Designing a small binder for FAD:protein FMN transferase

A tryptophan, the largest of the amino acids, lies in a loop at the binding site of FAD:protein FMN transferase from Amnimonas aquatica, near an accessible strand and a helix. Our starting binder is a 69-residue miniprotein. The structures and binding effects described here, however plausible, are computed predictions and have not been measured.

Target sequence: MGEGAGVDDLAATLESLGVRDYLVGVAGSLRSLGRRPDGRTWQLAIEQPDGSGRPAQLLDLPAGGAISTSGSYRNYFEADGVRYSHTIDPSTGRPITHRGVSVTVVSPDPADVTLADAWATALNVLGPERGLALAEARGIAAYFIERTDDGFRSRHSSAFEPFLKH

Starting binder: EYVIFTFSGHVLLMIPVKYKNKFYAIRVYYDDDGKKIEIYVKSDDDDDEFRKKLIKLALKYFKKLGYNI

Here is the predicted structure of the unmutated complex.
């Protein structure tokens, strides 16, 4: 079962029970609608990829929405101190070689979670250079985190700007 | 205040909801060692029928995802 389809099925089930305010997530894909009990929007963040648990960027989805993150920094296993798992480039059948760590795609339409998942996966494979260029060309709201010599940095498409929260 | 990350490799399922002005949250995740799957439940009212329904829903759906419980 795909993450997006799982999110949609769960959201539909919650709605059938009369739930109109939720944030449902399956792995890296999320669908939100409504508000918290205190009247504020659901508080979402993109995680720093350094294992600290700190946010890299807070998000604002005031009318709900769909969010999907694809990345490799927590989808690995280690054996004998060696990290083995990376996202596989489907054109080569081998691990990706760019420095991108994660890509988060958002949409203000909660129904777009499967589409956001597909874009996040594709953009993660392309990496921040090619992926950001594609996101700009297609108007996709995408946020990239990439590894640097000193840590991590982020870049985002212009379509992502409305979802930034300070 | 409740902060929910969009990507966390150890969280498999999460269901924070507001229902009849009460807060409920379920998270299903791998523990720190990555060996066990754990369920965390938070609710404003620990003794109500919706909480019980939500837990059952989370467990049923988690099994549909193909993970072992």
């Amino acid at each position: 079962m795909g993450e997006g389809a799982g999110v949609d099925d769960l959201a539909a089930t919650l709605e059938s029970l009369g739930v109109r305010d939720y944030l449902v997530g399956v792995a890296g894909s999320l669908r939100s609608l409504g508000r918290r009990p205190d009247g504020r929007t659901w508080q979402l963040a993109i995680e720093q990829p350094d294992g600290s648990g700190r946010p890299a960027q807070l998000l604002d989805l005031p009318a709900g929405g769909a969010i999907s993150t694809s990345g490799s920094y927590r989808n690995y296993f280690e054996a004998d101190g060696v990290r083995y798992s990376h996202t596989i480039d489907p054109s080569t059948g081998r691990p990706i070689t760019h420095r991108g760590v994660s890509v988060t795609v958002v949409s203000p339409d909660p129904a777009d979670v499967t589409l956001a998942d597909a874009w996040a996966t594709a953009l993660n494979v392309l990496g921040p250079e090619r992926g950001l260029a594609l996101a700009e060309a297609r108007g996709i709201a995408a946020y990239f985190i990439e590894r640097t010599d000193d840590g991590f940095r982020s870049r985002h498409s212009s379509a992502f700007e409305p979802f930034l929260k300070h | 205040e409740y902060v929910i990350f969009t990507f966390s490799g150890h969280v498999l399922l999460m269901i924070p909801v507001k229902y009849k002005n009460k807060f409920y949250a379920i998270r299903v995740y791998y523990d720190d060692d990555g060996k066990k799957i754990e369920i965390y439940v938070k609710s404003d009212d620990d003794d109500d029928e919706f909480r019980k329904k939500l837990i059952k829903l989370a467990l049923k759906y988690f099994k549909k995802l193909g993970y072992n419980i």

Each round mutates the parent sequence, meaning the best binder so far. Mutations are always in the binder, and they come in groups, so no single one can be assigned the outcome.

Round 1. Consider Met14 to Lys, Pro16 to Glu and Phe50 to Leu. Together they are predicted to hurt binding severely. In the parent, strand residues Met14 and Pro16 cover target Leu30, Leu23 and Trp42, while helical Phe50 meets target Val19. The variant has no reliable placement, perhaps partly because glutamate suits a nonpolar patch poorly.

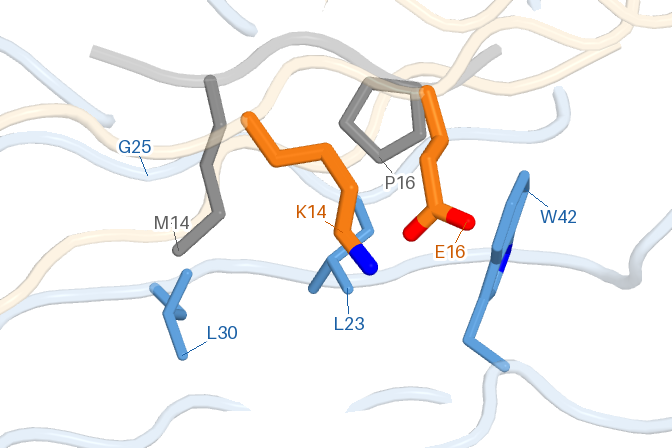
Pro16 to Glu and Met14 to Lys, overlaid on the parent's pose near target Leu23, Leu30 and Trp42, with old side chains gray, new ones orange and target residues blue. Each close-up shows one of several predicted models, with close polar atoms joined by dashes; some don't hold up in repeat predictions, and the text doesn't count them.

Round 2. The combination of Ser8 to Val, Val11 to Ala and Phe23 to Gly is predicted to be strongly affinity-reducing. The two loop positions only graze the target, but Phe23, on the second strand, rests against target Pro37 and Trp42. Losing that ring may explain why the binding mode becomes uncertain.

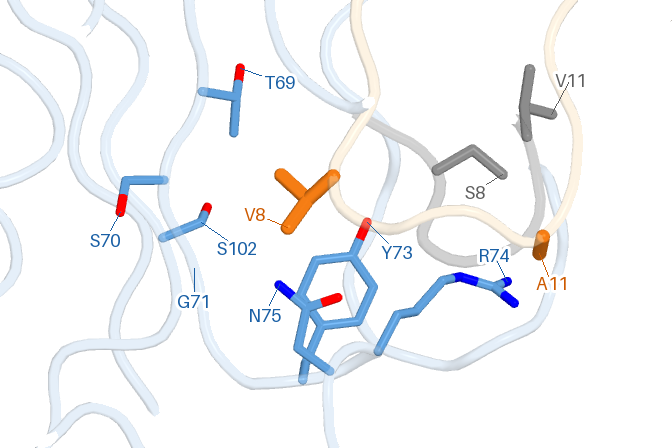
Ser8 to Val and Val11 to Ala, overlaid on the parent's pose near target Tyr73 and Arg74.

Round 3. With Tyr2 to His, Ile4 to Arg and Tyr61 to Leu, the modelled interaction is heavily disfavoured. Tyr2 is peripheral, whereas Ile4 lies against target Leu23 and Leu44, and helical Tyr61 against target Asp9 and Leu10. No dependable complex emerges; a charge between leucines is a plausible cause.

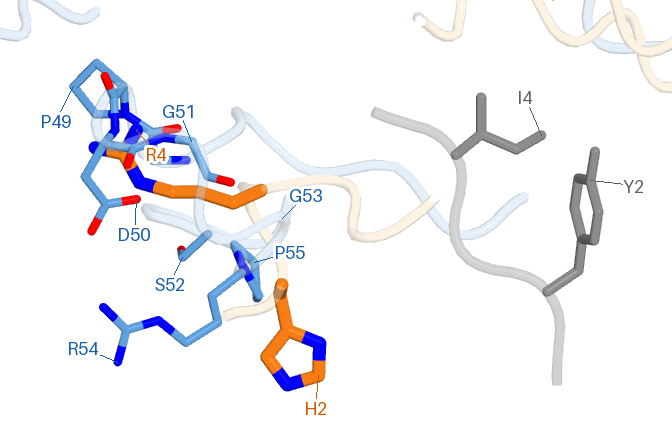
Ile4 to Arg and Tyr2 to His, overlaid on the parent's pose beside target Gln48 to Pro55.

Round 4. The variant with Phe7 to Ala and Tyr19 to Phe is predicted to perform far worse than the parent. Loop residue Phe7 ordinarily contacts target Thr69 and Tyr73, a surface alanine may be too short to cover. Tyr19, beside target Gly18 and Val19, loses only a hydroxyl. The variant's position is unresolved.

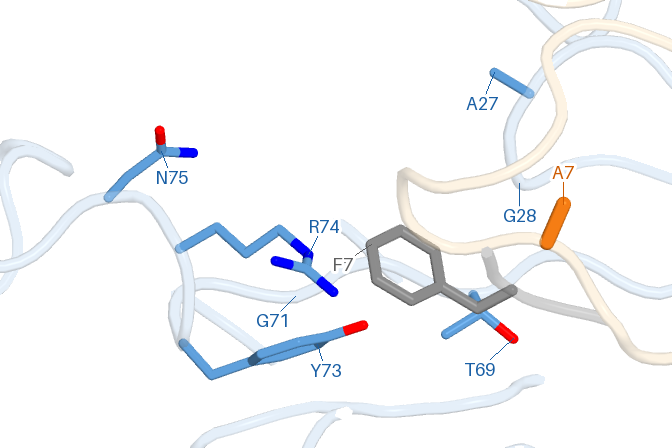
Phe7 to Ala, with target Thr69 and Tyr73.

Round 5. After Glu1 to Arg and Val17 to Leu, predicted affinity is about the same. The binder's terminus loses its salt bridge to target Arg40, while the longer Leu17 adds target Leu14 to its partners Val19 and Tyr22. These effects may cancel, although the pose also shifts. The parent is retained.

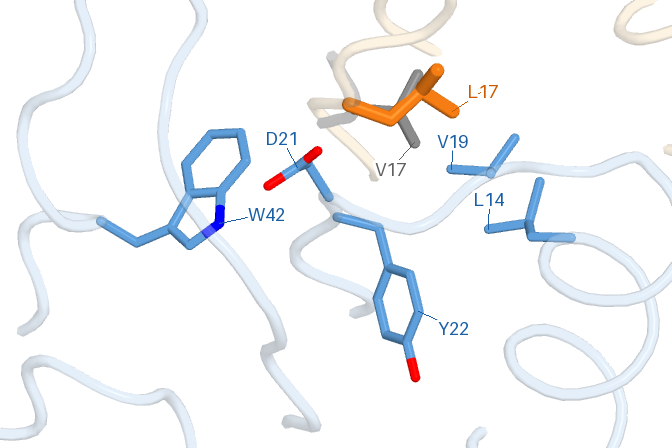
Val17 to Leu, with target Leu14, Val19 and Tyr22.

Round 6. With Phe7 to Tyr and Leu57 to Gln, predicted recognition is much poorer. Position 7 gains a hydroxyl, and helical Leu57, formerly against target Leu10, Thr13 and Leu14, becomes polar. Either could be costly to bury, and no convincing arrangement is found.

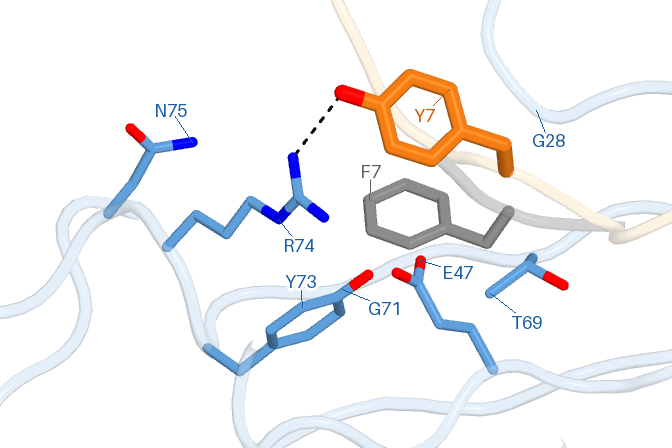
Phe7 to Tyr, with target Thr69 and Tyr73.

Round 7. Take Glu1 to Lys, Ile4 to Leu and Phe50 to Ser. They are expected to hurt binding badly. They reverse the charge facing target Arg40, reshape the side chain beside target Leu23 and Leu44, and remove the ring covering target Val19. Without a trustworthy complex, their effects cannot be separated.

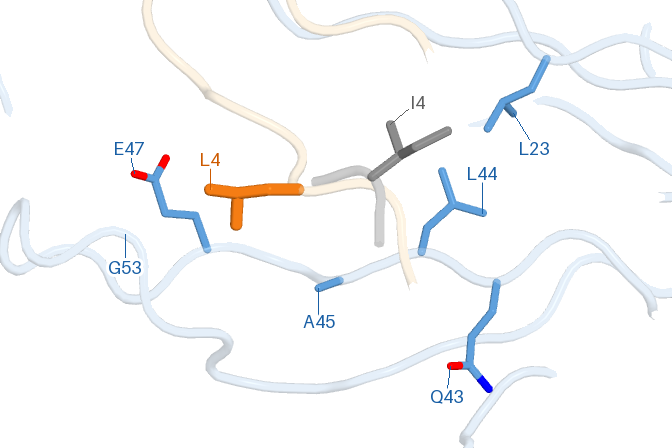
Ile4 to Leu, with target Leu23 and Leu44.

Round 8. Leu12 to Met, Met14 to Phe and Asn21 to Met are classed together as sharply affinity-reducing in the prediction. Asn21 hardly meets the target, but the parent's backbone at 12 and 14 hydrogen-bonds to target Ala27 and Gly25. The new placement is doubtful, possibly because a rigid ring crowds that pairing.

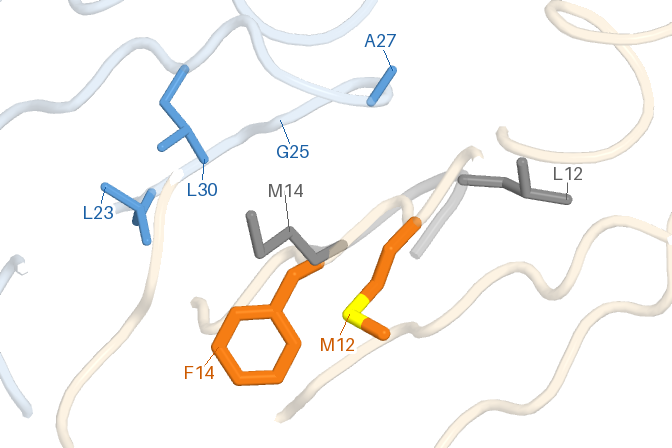
Met14 to Phe and Leu12 to Met, with target Gly25, Ala27 and Leu30.

Round 9. Under Phe5 to Leu, Ser8 to Gly and Phe23 to Asp, the computed interaction is strongly disfavoured. Ser8 makes little contact, but loop residue Phe5 spans target Ala45, Glu47 and Gly53 to Pro55. Shrinking it, while offering target Trp42 a carboxylate, probably sacrifices packing; no clear binding mode remains.

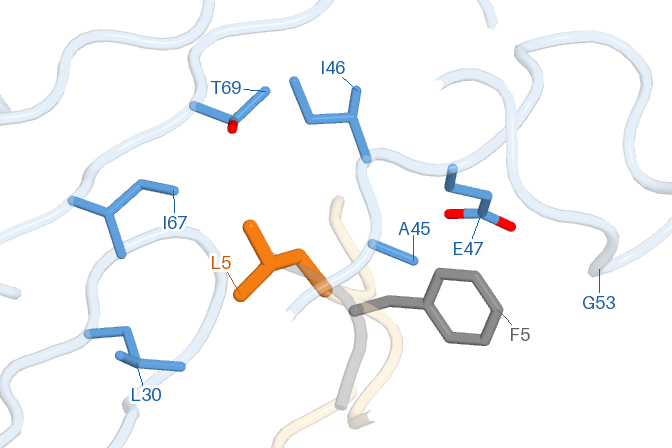
Phe5 to Leu, with target Ala45, Glu47 and Gly53.

Round 10. The variant with Leu12 to Trp and Leu57 to Ala is expected to perform far below the parent, and cannot be placed reliably. Leu12 engages target Ala27 through its backbone, so an indole may add only bulk. Ala57 is probably too small to cover the target's helical leucines.

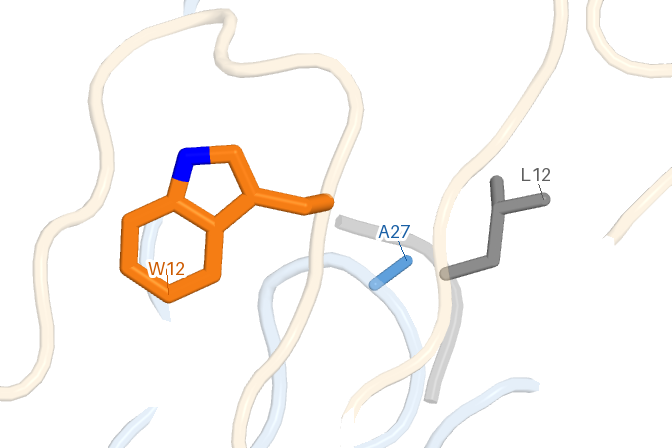
Leu12 to Trp, overlaid on the parent's pose beside target Ala27.

Round 11. Following Ser8 to Tyr, Leu13 to Tyr and Met14 to Trp, predicted affinity is much lower. Two lightly engaged positions gain rings, as does position 14, which lies over target Gly25. The complex is poorly defined, and crowding along the paired strands is a reasonable suspicion.

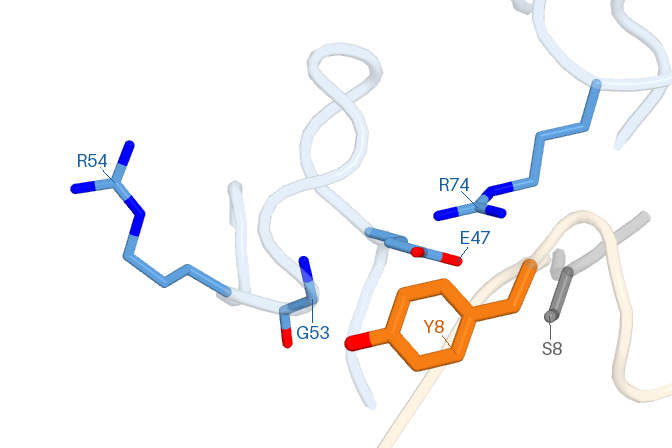
Ser8 to Tyr, overlaid on the parent's pose near target Glu47 and Arg74.

Round 12. With Ile4 to Thr, Leu12 to Ile and Lys18 to Arg, modelled recognition is poorer than the parent's. Thr4 still meets target Leu23 and Leu44, Ile12 still bonds to target Ala27, and Arg18 preserves the salt bridge to target Asp21. These unchanged contacts leave the decline unexplained.

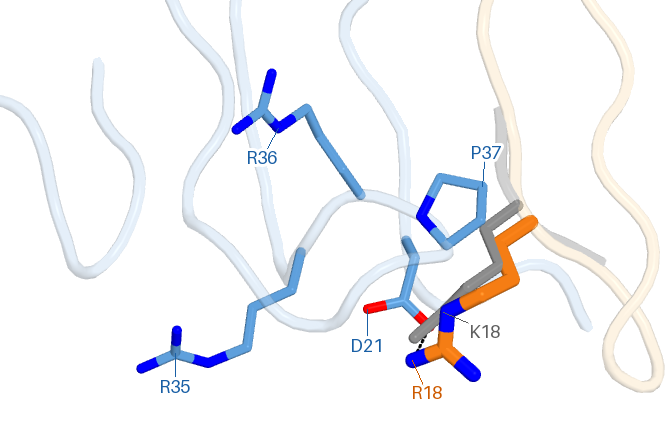
Lys18 to Arg, with target Asp21 and Pro37.

Round 13. Now consider Lys18 to Ser, Lys53 to Gln and Leu65 to Phe. They are predicted to help binding. On the strand, Ser18 gives up the salt bridge to target Asp21 but keeps the backbone bond and adds contact with target Arg36, perhaps more comfortably than a cation could. On the helix, Phe65 reaches target Gly6 as well as Val26; position 53 has no steady partner before or after. This variant becomes the parent.

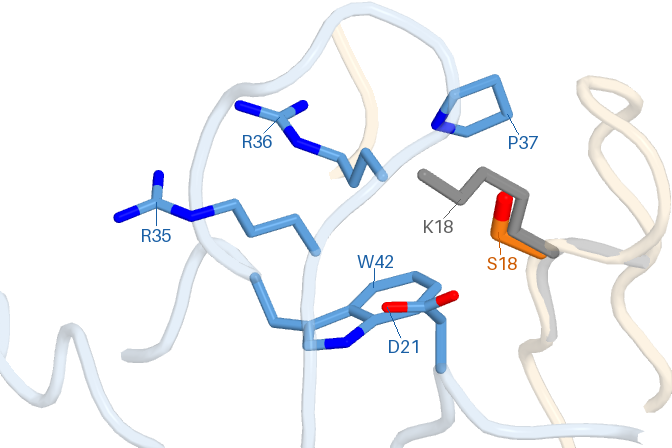
Lys18 to Ser, with target Asp21, Arg36 and Pro37.

Round 14. The pair Leu12 to Val and Phe23 to Leu is predicted to be affinity-reducing. The backbone bond to target Ala27 and the contacts with target Pro37 and Trp42 all persist, so the cause is not evident. Leucine may match those rings less well than a flat aromatic does.

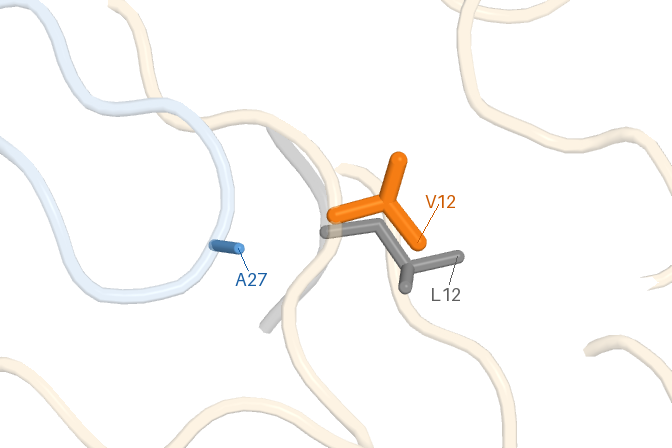
Leu12 to Val, with target Ala27.

Round 15. Under Phe7 to Ile, Gly9 to Arg and Met14 to Arg, the modelled interaction is favoured. Ile7 still meets target Thr69 and Tyr73, and Arg9, replacing a glycine that brushed target Tyr73, lies against target Arg74. Arg14 keeps the backbone bond to target Gly25 and trades contact with target Leu30 for a hydrogen bond to the backbone of target Ala27. Its guanidinium may offer a reach that lysine lacks. All three mutations are carried forward.

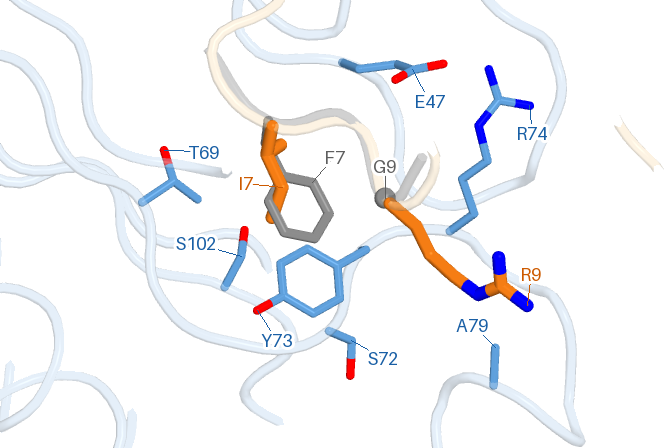
Phe7 to Ile and Gly9 to Arg, with target Thr69, Tyr73 and Arg74.

Round 16. The variant with Leu12 to Gly and Pro16 to Val is predicted to outperform the parent. Gly12 keeps the bond to target Ala27, and may let the loop turn more easily. Val16, a good strand former, loses side-chain contact with target Leu23 but retains the backbone pairing and target Trp42. Binder Ile4 and Ser18 now reach that tryptophan too, although Arg9 leaves target Arg74 and Val17 leaves target Tyr22. Both mutations are kept.

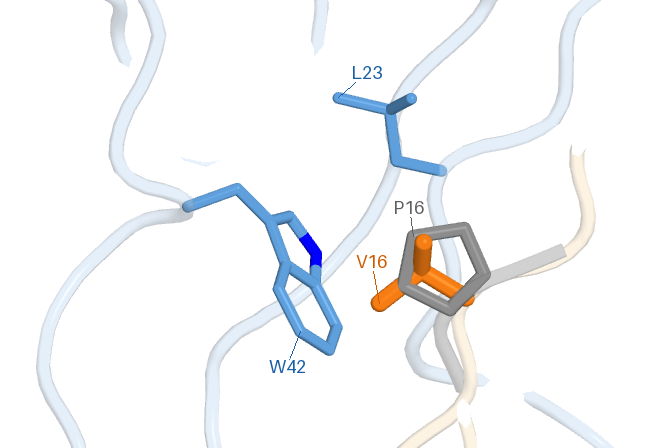
Pro16 to Val, with target Leu23 and Trp42.

Round 17. After Glu1 to Gln, Ile15 to Val and Phe50 to Met, computed affinity is lower. Neutral Gln1 forfeits salt bridges to target Arg36 and Arg40, and the shorter Val15 keeps target Leu14 but loses Leu10. Met50 still meets target Val19. Binder Ile4 also yields target Leu23 and Trp42 to Phe5, suggesting a disturbed terminal loop.

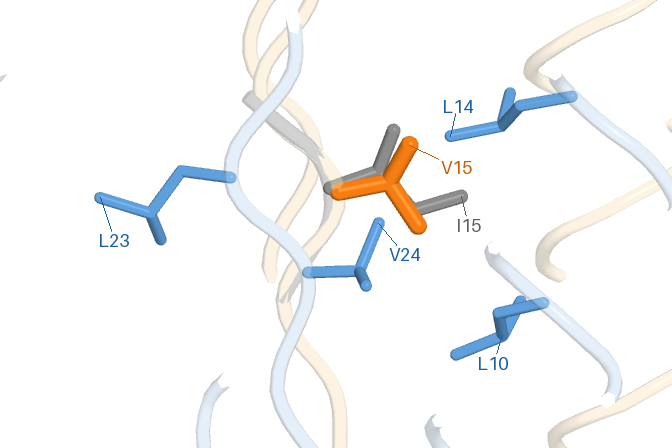
Ile15 to Val, with target Leu10 and Leu14.

Round 18. With Gln53 to Lys and Leu57 to Ile, predicted recognition roughly equals the parent's. Position 53, by now against target Leu17, holds that contact. Ile57 keeps target Thr13 but loses Leu10 and Leu14, which appears tolerable. Neither mutation is adopted.

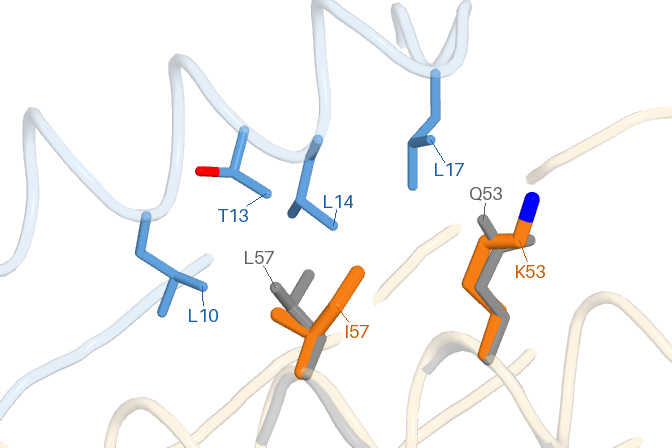
Leu57 to Ile and Gln53 to Lys, with target Leu10, Thr13, Leu14 and Leu17.

Round 19. Consider Leu13 to Ile, Ile15 to Val and Lys60 to Arg. They leave predicted binding essentially unchanged. Ile13 switches from target Leu10 to Val26, Val15 this time holds both target Leu10 and Leu14, and the previously unengaged position 60 just skims target Thr13. These conservative exchanges seem to balance, and the parent stands.

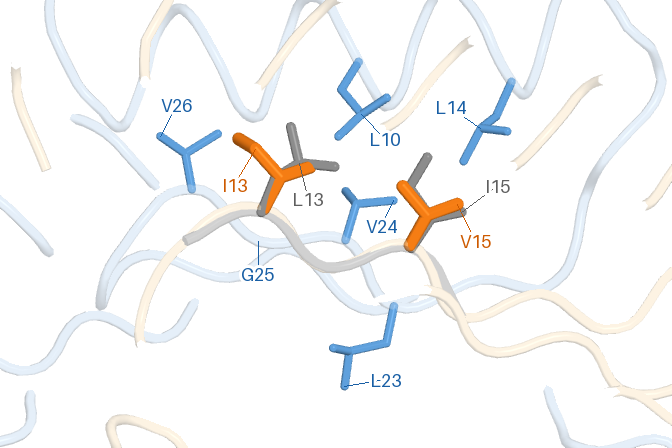
Ile15 to Val and Leu13 to Ile, with target Leu10, Leu14 and Val26.

The best design is that of round 16, which combines Ile7, Arg9, Gly12, Arg14, Val16, Ser18, Gln53 and Phe65. It is predicted to bind far better than the starting binder, with a confidently modelled interface.

Final binder: EYVIFTISRHVGLRIVVSYKNKFYAIRVYYDDDGKKIEIYVKSDDDDDEFRKQLIKLALKYFKKFGYNI

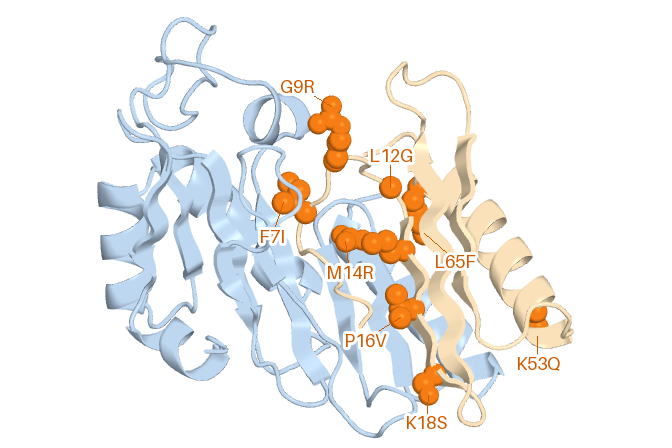
The final complex, with the target pale blue, the binder pale orange and side chains that differ from the start as orange spheres.

The predictions favour a binder built on backbone pairing: positions 12, 14, 16 and 18 bond to target Ala27, Gly25, Leu23 and Asp21, and positions 4 and 6 to target Gln43 and Ala45. Along that strand, the preferred combination is glycine at 12, arginine at 14, valine at 16 and serine at 18.

Around target Trp42, the models favour nonpolar cover from binder Ile4, Val16 and Phe23, with an acidic first residue for the nearby arginines. Binder Phe5 and Ile7 anchor the loop, aliphatic residues at 15 and 57 face the target helix, Phe50 covers target Val19, and Tyr61 and Lys64 engage target Asp9.

The changes to avoid, each seen only alongside other mutations, are large side chains at 12, aromatics at 14, charges at 4 or 16, small or polar residues at 57, and loss of the rings at 23 or 50.